Target, a YbaY family lipoprotein from Variovorax: MTGTVAYRERIALDPAAEVVVQLLDVSRMDAPSTVLAEQRFKADGRQPPFAYELKADAARIDPRMRYAVSARISRGEQLLFINDTQYSVLTQGNGTSANLVLVRVTQSPR

Starting antibody Fv, with its heavy chain (HC) and light chain (LC) each numbered sequentially: VH: QVQLVQSGGEVKKPGASVKVSCKASGYTFTEYAISWVRQAPGQGLEWMGWIDPFSSSTNYEQKFQGRVTMTTDTSTGTAYMELRSLTSDDTAVYYCARLRLFFWGEIRYAIIDVWGQGTTVTVSS VL: DIQLTQSPDSLAVSLGERATINCKSSQSFLDELIFQGSLAWYQQKPGQPPKLLIYWDHFLHSGVPDRFSGSGSGTDFTLTISSLQAEDVAVYYCQQQLNTPYTFGGGTKVDIK

Folding the sequences together gives this model.
């Protein structure tokens, strides 16, 4: 499971900013999702797009279920970017790659 | 583009049932839920519930529990809301709306981004 | 259930001036959440369905003019129209999407003074 995380704003990230990408089982809307894989890395002077690779055991992927990729960019406890688009993957006719475009959080939750 | 088109207005007598349809187009129907909202004449918006076309799971507001049934037909991309045992208090415009859910860890986020045009249901004796 | 109280019930504002609409929640959106993106604002004109303006407290929906903005946190939220236009005459609703039932505020009618 591979792809990129980007945003449209022309904003350089603090090198300590952290990109986190999750592969989730989102089959049930009335229950918490399950994180199947996560990659976490520092921006470290890089610019978008940020390449990612999520490794999940193929035996855990049920073709009848619904899977998605979500991403966030944070600096410490401050959330900077999130996805507002569902990126479906792996099953239901979806592929093994997703290129996420995130939206800027202009008002921190904390 | 993304569109929700609802069935035409209906006039019903007290005690009858109504079934409103909502045809979705321009997106993958099973990736988004459908929420139903109604608005009585001159009143505010009232949330009724949602259905997930992927799993057929539903969530109904307590006021409607036992009187409402929400279903989907994934082959046609159509959602349905049936309200039974109608009274004059059920006179309203009924809307379907697309509900986008997003997940992070166990946390759920929601957006209602696209609305149907509304279906007027009039209940009169 | 989470109740939303909008104020004022109606508002008259001169063209080009600022309109401010408040929405107060019976429960804080900060508890248990890392991200508090659970409040939306809608515009509704007579005979039309609601139209999404703001989602997740402050995100501007695509195609909405940037004179609209959302702010606030916890229990107190605000929709601001920085320079009222004639086409902004409508009823405005807030909605919470933190917990079902996804309740709405009672609405605020905005008119030109």
């Amino acid at each position: 499971m591979t792809g990129t995380v980007a945003y449209r704003e022309r904003i350089a990230l603090d090198p300590a900013a952290e990109v986190v990408v999750q592969l989730l089982d989102v089959s049930r809307m009335d229950a918490p999702s399950t994180v199947l894989a996560e990659q976490r890395f520092k921006a470290d002077g890089r610019q978008p797009p940020f390449a990612y690779e999520l490794k999940a055991d193929a035996a855990r992927i049920d073709p009848r279920m619904r899977y998605a990729v979500s991403a966030r960019i944070s600096r410490g406890e401050q959330l900077l970017f999130i996805n507002d688009t569902q990126y479906s993957v792996l099953t239901q006719g979806n592929g093994t790659s997703a290129n996420l475009v995130l939206v800027r959080v202009t008002q921190s939750p904390r | 583009q993304v569109q929700l088109v609802q069935s035409g207005g209906e006039v019903k007598k007290p005690g009858a049932s109504v079934k409103v349809s909502c045809k979705a187009s321009g997106y993958t129907f099973t990736e988004y839920a459908i929420s139903w909202v109604r608005q009585a004449p001159g009143q505010g918006l009232e949330w009724m519930g949602w259905i997930d076309p992927f799993s057929s799971s539903t969530n109904y507001e307590q006021k409607f529990q036992g009187r409402v049934t929400m279903t989907t037909d994934t082959s046609t991309g159509t959602a349905y809301m049936e309200l039974r045992s109608l009274t004059s208090d059920d006179t309203a415009v009924y809307y379907c709306a697309r509900l986008r859910l997003f997940f992070w860890g166990e946390i759920r986020y929601a957006i209602i981004d696209v609305w149907g045009q509304g279906t007027t249901v009039t209940v009169s004796s | 259930d989470i109740q939303l109280t909008q104020s004022p019930d109606s508002l008259a504002v001169s063209l080009g001036e600022r309109a401010t609409i408040n929405c107060k929640s019976s429960q804080s959106f900060l508890d248990e959440l890392i991200f508090q993106g659970s409040l939306a604002w809608y515009q509704q004109k007579p005979g039309q369905p609601p139209k999404l303006l703001i989602y997740w407290d402050h995100f501007l929906h695509s195609g909405v003019p940037d004179r609209f903005s959302g702010s606030g946190s916890g229990t107190d939220f605000t929709l601001t129209i920085s320079s009222l236009q004639a086409e902004d005459v409508a009823v405005y609703y807030c909605q919470q999407q933190l917990n079902t039932p996804y309740t709405f505020g009672g609405g605020t009618k905005v008119d030109i003074k």

All structures and binding outcomes here are computer predictions, not measurements.

## Step 1: HC 104 and LC 36

Q: What follows from swapping W to F at HC position 104 and Q to S at LC position 36?

A: Predicted binding is essentially unchanged, and neither swap is kept. In CDR-H3, the smaller ring covers the same target strand residues as tryptophan: V20, Q22, S70, A71 and R72. LC 36 has no lasting target contact in either form.

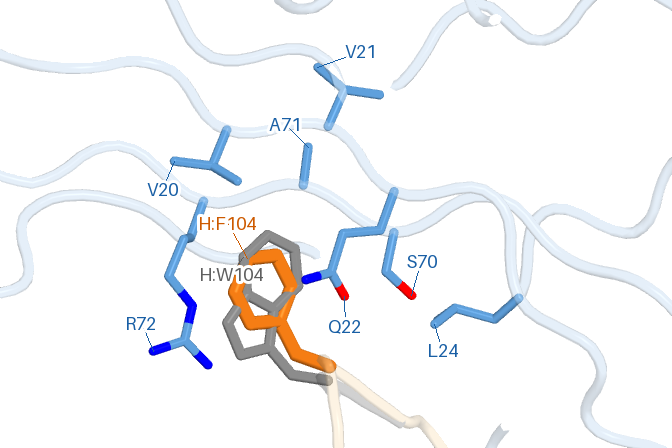
W to F at HC position 104 near target V20, Q22 and R72, with the old side chain gray, the new one orange and target residues blue. Throughout, dashed lines are the polar contacts of just the one model drawn; the text follows the consensus of the predictions, so the two can differ.

## Step 2: HC 108 and LC 59

Q: What about R to D at HC position 108 with F to W at LC position 59?

A: The modelled interaction gets much weaker, so the start remains the running best. Reversing the charge at HC 108 trades a hydrogen bond to the target's M29 backbone for bonds to its S33. In CDR-L2, the bulkier LC W59 still meets target I82, V103 and V105 but loses R104. Either swap could be responsible.

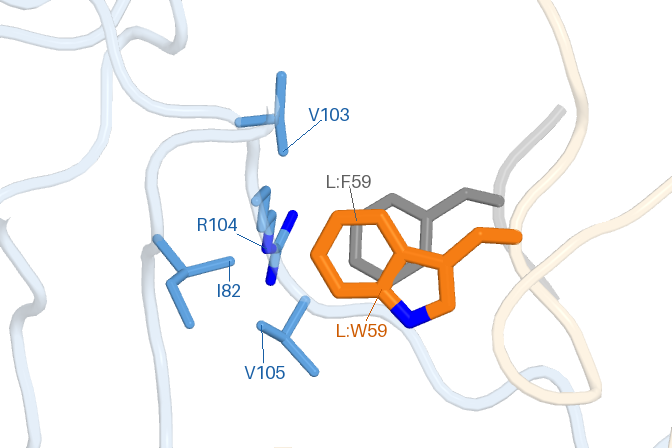
F to W at LC position 59, with target I82, V103, R104 and V105.

## Step 3: HC 101 and 105

Q: How does CDR-H3 respond to L to N at HC position 101 and G to L at HC position 105?

A: Predicted affinity falls, and both swaps are dropped. HC L101 rests against target M29, a hydrophobic pairing that polar asparagine reduces to a graze. At HC 105, the backbone keeps its hydrogen bond to target S33 but loses the one to Q22. This step cannot separate the two effects.

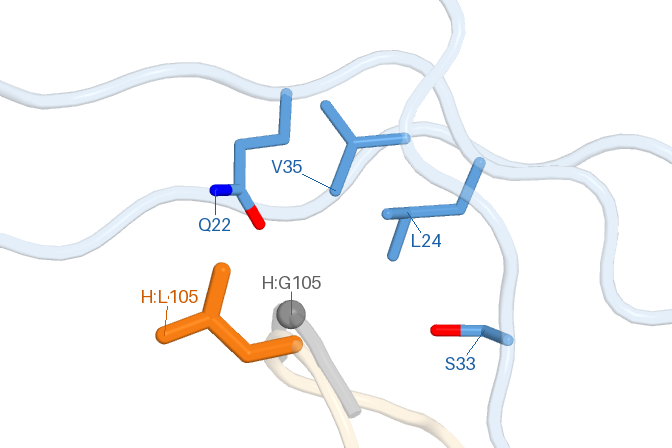
G to L at HC position 105, with target Q22, L24, S33 and V35.

## Step 4: HC 54

Q: What does F to W at HC position 54 do?

A: Predicted binding holds level, and phenylalanine stays. This CDR-H2 ring lies against target loop residues S27, M65, R66 and Q92. Tryptophan also reaches R64 and hydrogen-bonds to Q92, yet the added contact brings no clear benefit.

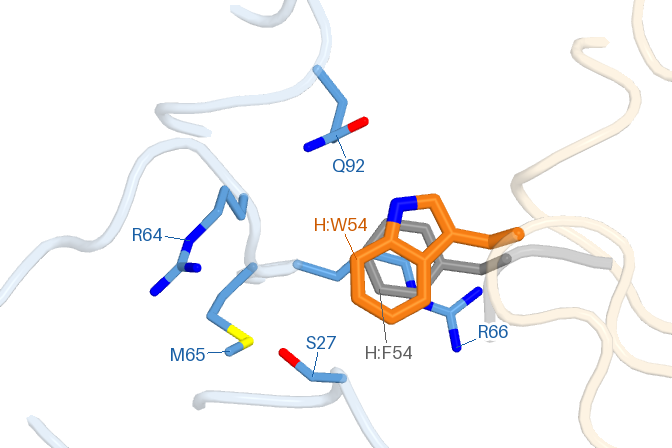
F to W at HC position 54, with target S27, R64, M65, R66 and Q92.

## Step 5: LC 35

Q: How does F to W at LC position 35 fare?

A: The design is about equal by the score and is not adopted. Both rings in CDR-L1 cover the target's hydrophobic L79 and I82. Tryptophan exchanges target P9's counterpart further along the chain, P109, for R72, while HC Y109 loses its hydrogen bond to that arginine. The gains and losses may cancel.

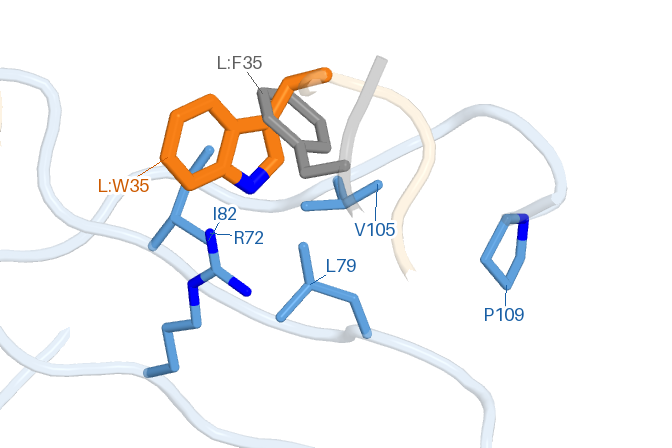
F to W at LC position 35, with target R72, L79, I82 and P109.

## Step 6: HC 104

Q: What happens with W to F at HC position 104 alone?

A: Predicted affinity hardly moves, and tryptophan stays. Phenylalanine again covers the same target patch, suggesting that a broad aromatic face matters more here than tryptophan's extra size or ring NH.

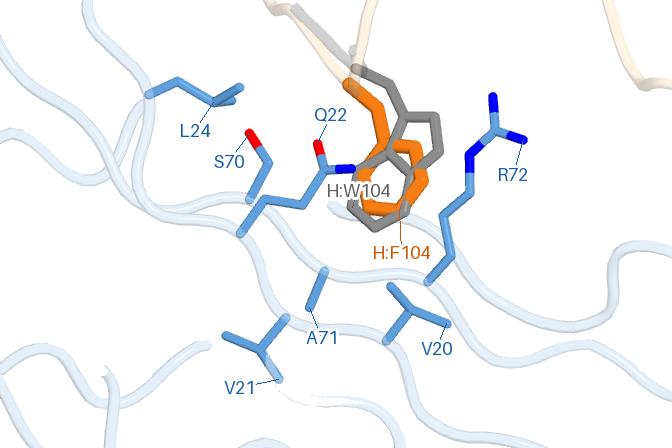
W to F at HC position 104, with target V20, Q22, S70, A71 and R72.

## Step 7: LC 55

Q: What comes of Y to D at LC position 55?

A: The swap is predicted to weaken binding and is discarded. This framework tyrosine leans against target D84 and hydrogen-bonds to it. Aspartate makes no lasting contact, probably because it is too short and shares D84's negative charge. A new salt bridge from HC R100 to target D84 does not make up the loss.

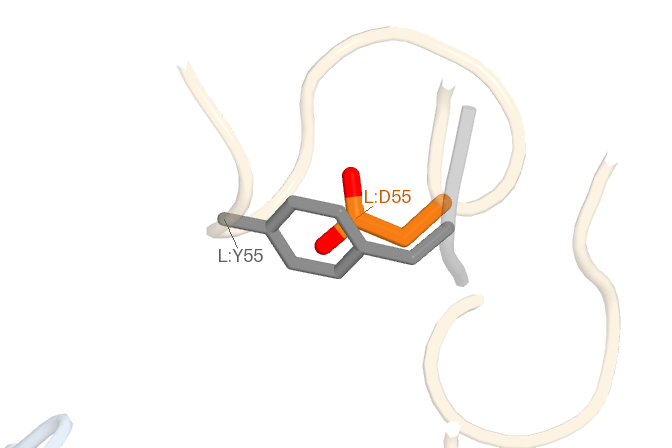
Y to D at LC position 55, with the old binder laid onto the new pose and no target residue close enough to draw.

## Step 8: HC 102

Q: What is the effect of F to Y at HC position 102?

A: Predicted binding is stronger, and this becomes the running best. The CDR-H3 phenylalanine lies along target D84, T85 and Q86. Tyrosine instead sits against N83 and hydrogen-bonds to R72, while HC Y109 loses its own bond to that arginine. A ring with a hydroxyl plausibly suits these polar surroundings better.

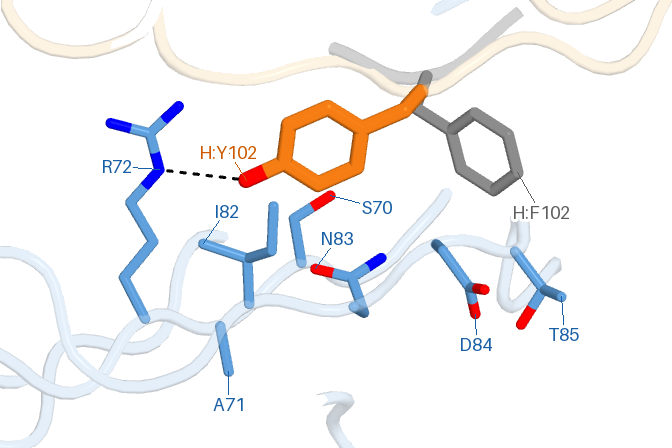
F to Y at HC position 102, with target R72, N83, D84 and T85.

## Step 9: HC 99 and LC 56

Q: What do L to I at HC position 99 and W to N at LC position 56 do together?

A: Predicted affinity rises, and both swaps join the running best. In CDR-H3, isoleucine settles against target M29, which leucine only brushes. In CDR-L2, asparagine gives up tryptophan's contact with target D84 and merely skims I82. HC Y102 now also lies along target D84 and T85, and the bond to R72 passes back to HC Y109. Neither swap can be credited alone.

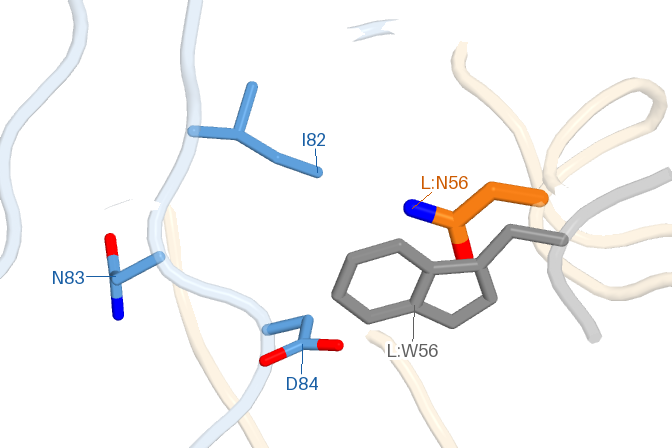
W to N at LC position 56, with target I82, N83 and D84.

## Step 10: HC 32

Q: How does Y to S at HC position 32 turn out?

A: The design is superior by the score and becomes the running best. The CDR-H1 tyrosine only grazes target T85, and serine has no lasting contact. HC E106 gains contact with target P32, but HC R100 loses its bonds to D84 and HC I99 leaves M29. These contacts do not explain the improvement.

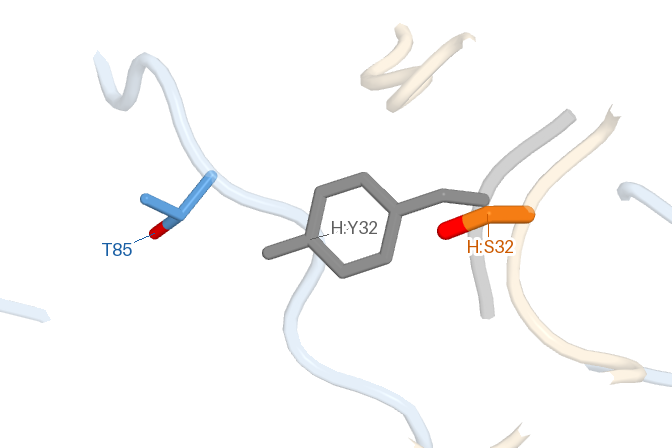
Y to S at HC position 32, with target T85.

## Step 11: LC 59

Q: What does F to Y at LC position 59 bring?

A: Predicted binding is far weaker, so phenylalanine stays. It sits against the target's hydrophobic I82 and V103, whereas tyrosine meets I82 and V105. The pose shifts, and CDR-H3 loses contacts with target P32 and S33 and a bond to R72. Together with the tryptophan in step 2, this suggests little tolerance for a larger or more polar ring.

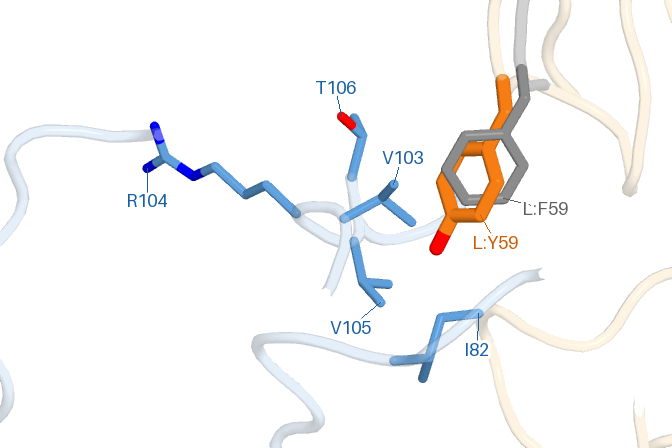
F to Y at LC position 59, with target I82, V103 and V105.

## Step 12: HC 106 and LC 59

Q: What if E to P at HC position 106 accompanies F to Y at LC position 59?

A: Predicted affinity falls sharply, and neither swap is kept. In CDR-H3, HC 106 exchanges its contact with target P32 for backbone hydrogen bonds to S33. LC Y59 again misses target V103, and CDR-L1 lets go of L79 and I82. The tyrosine is costly alone, so proline's share is unclear.

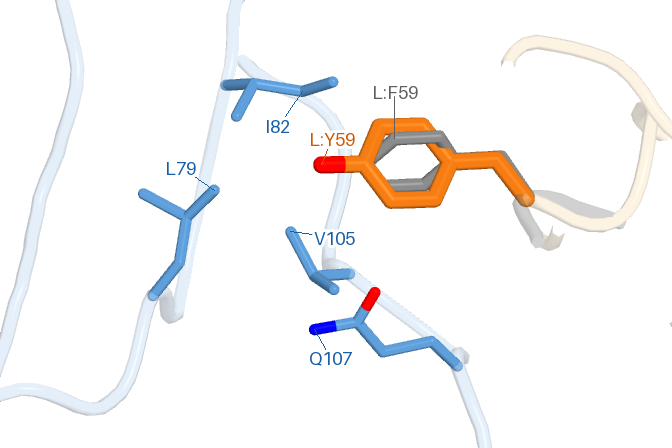
F to Y at LC position 59, with the old binder laid onto the new pose, near target L79, I82, V105 and Q107.

## Step 13: HC 54 and 106

Q: How about F to W at HC position 54 with E to P at HC position 106?

A: The pair is predicted to weaken binding greatly and is dropped. HC W54 keeps the phenylalanine's contacts and adds a bond to the target's R64 backbone. HC P106 moves from target P32 to L24 and S33, while HC F103 loses S33. Since the tryptophan is neutral in step 4, albeit in an earlier design, proline is the likelier cause, perhaps by constraining the loop.

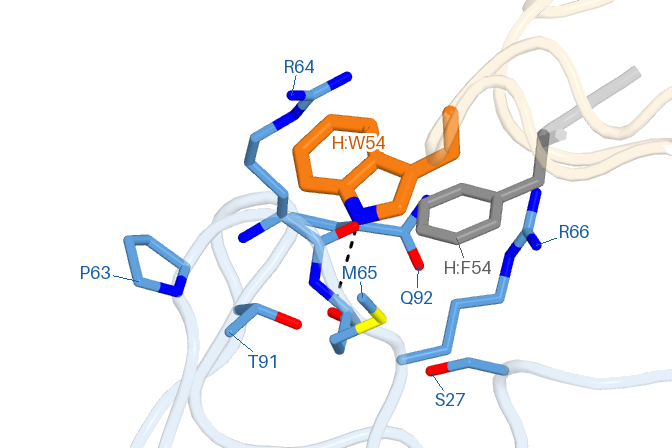
F to W at HC position 54, with target R64, M65, R66 and Q92.

## Step 14: HC 105

Q: What results from G to L at HC position 105 alone?

A: The modelled interaction gets far weaker, and glycine stays. Leucine loses the backbone bond to target Q22, as in step 3, and puts its side chain against Q22 and R72. Neighbouring HC W104 moves off target V20, Q22 and S70 toward L79 and I82. Glycine's lack of a side chain probably lets the loop sit close to the strands.

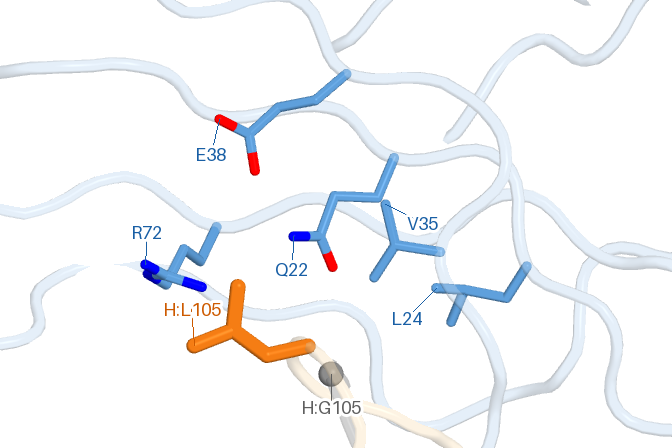
G to L at HC position 105, with target Q22, L24, V35 and R72.

## Step 15: HC 101

Q: What does L to Q at HC position 101 do?

A: The design is inferior by the score, so leucine stays. HC 101 gains a backbone hydrogen bond to target Q86 but leaves M29, which HC I99 now touches. As with asparagine in step 3, a polar amide seems a poor partner for this methionine.

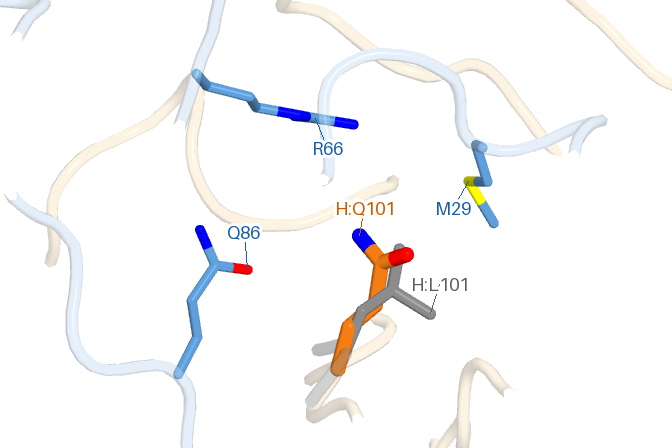
L to Q at HC position 101, with target M29, R66 and Q86.

## What the predictions favor

The overall best comes from step 10, and its predicted binding is much stronger than the start's. It carries Y to S at HC position 32, L to I at HC position 99, F to Y at HC position 102 and W to N at LC position 56.

Final sequence: VH: QVQLVQSGGEVKKPGASVKVSCKASGYTFTESAISWVRQAPGQGLEWMGWIDPFSSSTNYEQKFQGRVTMTTDTSTGTAYMELRSLTSDDTAVYYCARIRLYFWGEIRYAIIDVWGQGTTVTVSS VL: DIQLTQSPDSLAVSLGERATINCKSSQSFLDELIFQGSLAWYQQKPGQPPKLLIYNDHFLHSGVPDRFSGSGSGTDFTLTISSLQAEDVAVYYCQQQLNTPYTFGGGTKVDIK

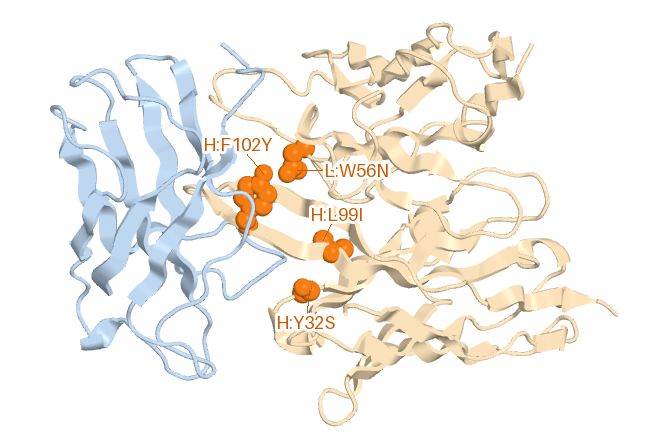
The final complex, with the target pale blue, the binder pale orange and side chains that differ from the start as orange spheres.

On the target's strands, the predictions favor W or F at HC 104, followed by glycine at HC 105. Target M29 is best met by nonpolar side chains, notably HC L101 alongside the untested HC A33 and W50. The target loop around M65 and R66 accepts F or W at HC 54, with HC D52 forming a salt bridge to R66.

The polar stretch from target N83 to T85 favors tyrosines at HC 102 and LC 55. The hydrophobic patch of target L79, I82 and V103 favors F or W at LC 35 and phenylalanine specifically at LC 59. Large aromatics appear dispensable at HC 32 and LC 56.

The predictions argue against bulk at HC 105, polar amides at HC 101, aspartate at LC 55 and tyrosine at LC 59. Proline at HC 106, aspartate at HC 108 and tryptophan at LC 59 are also suspect, though each is tested only alongside another swap.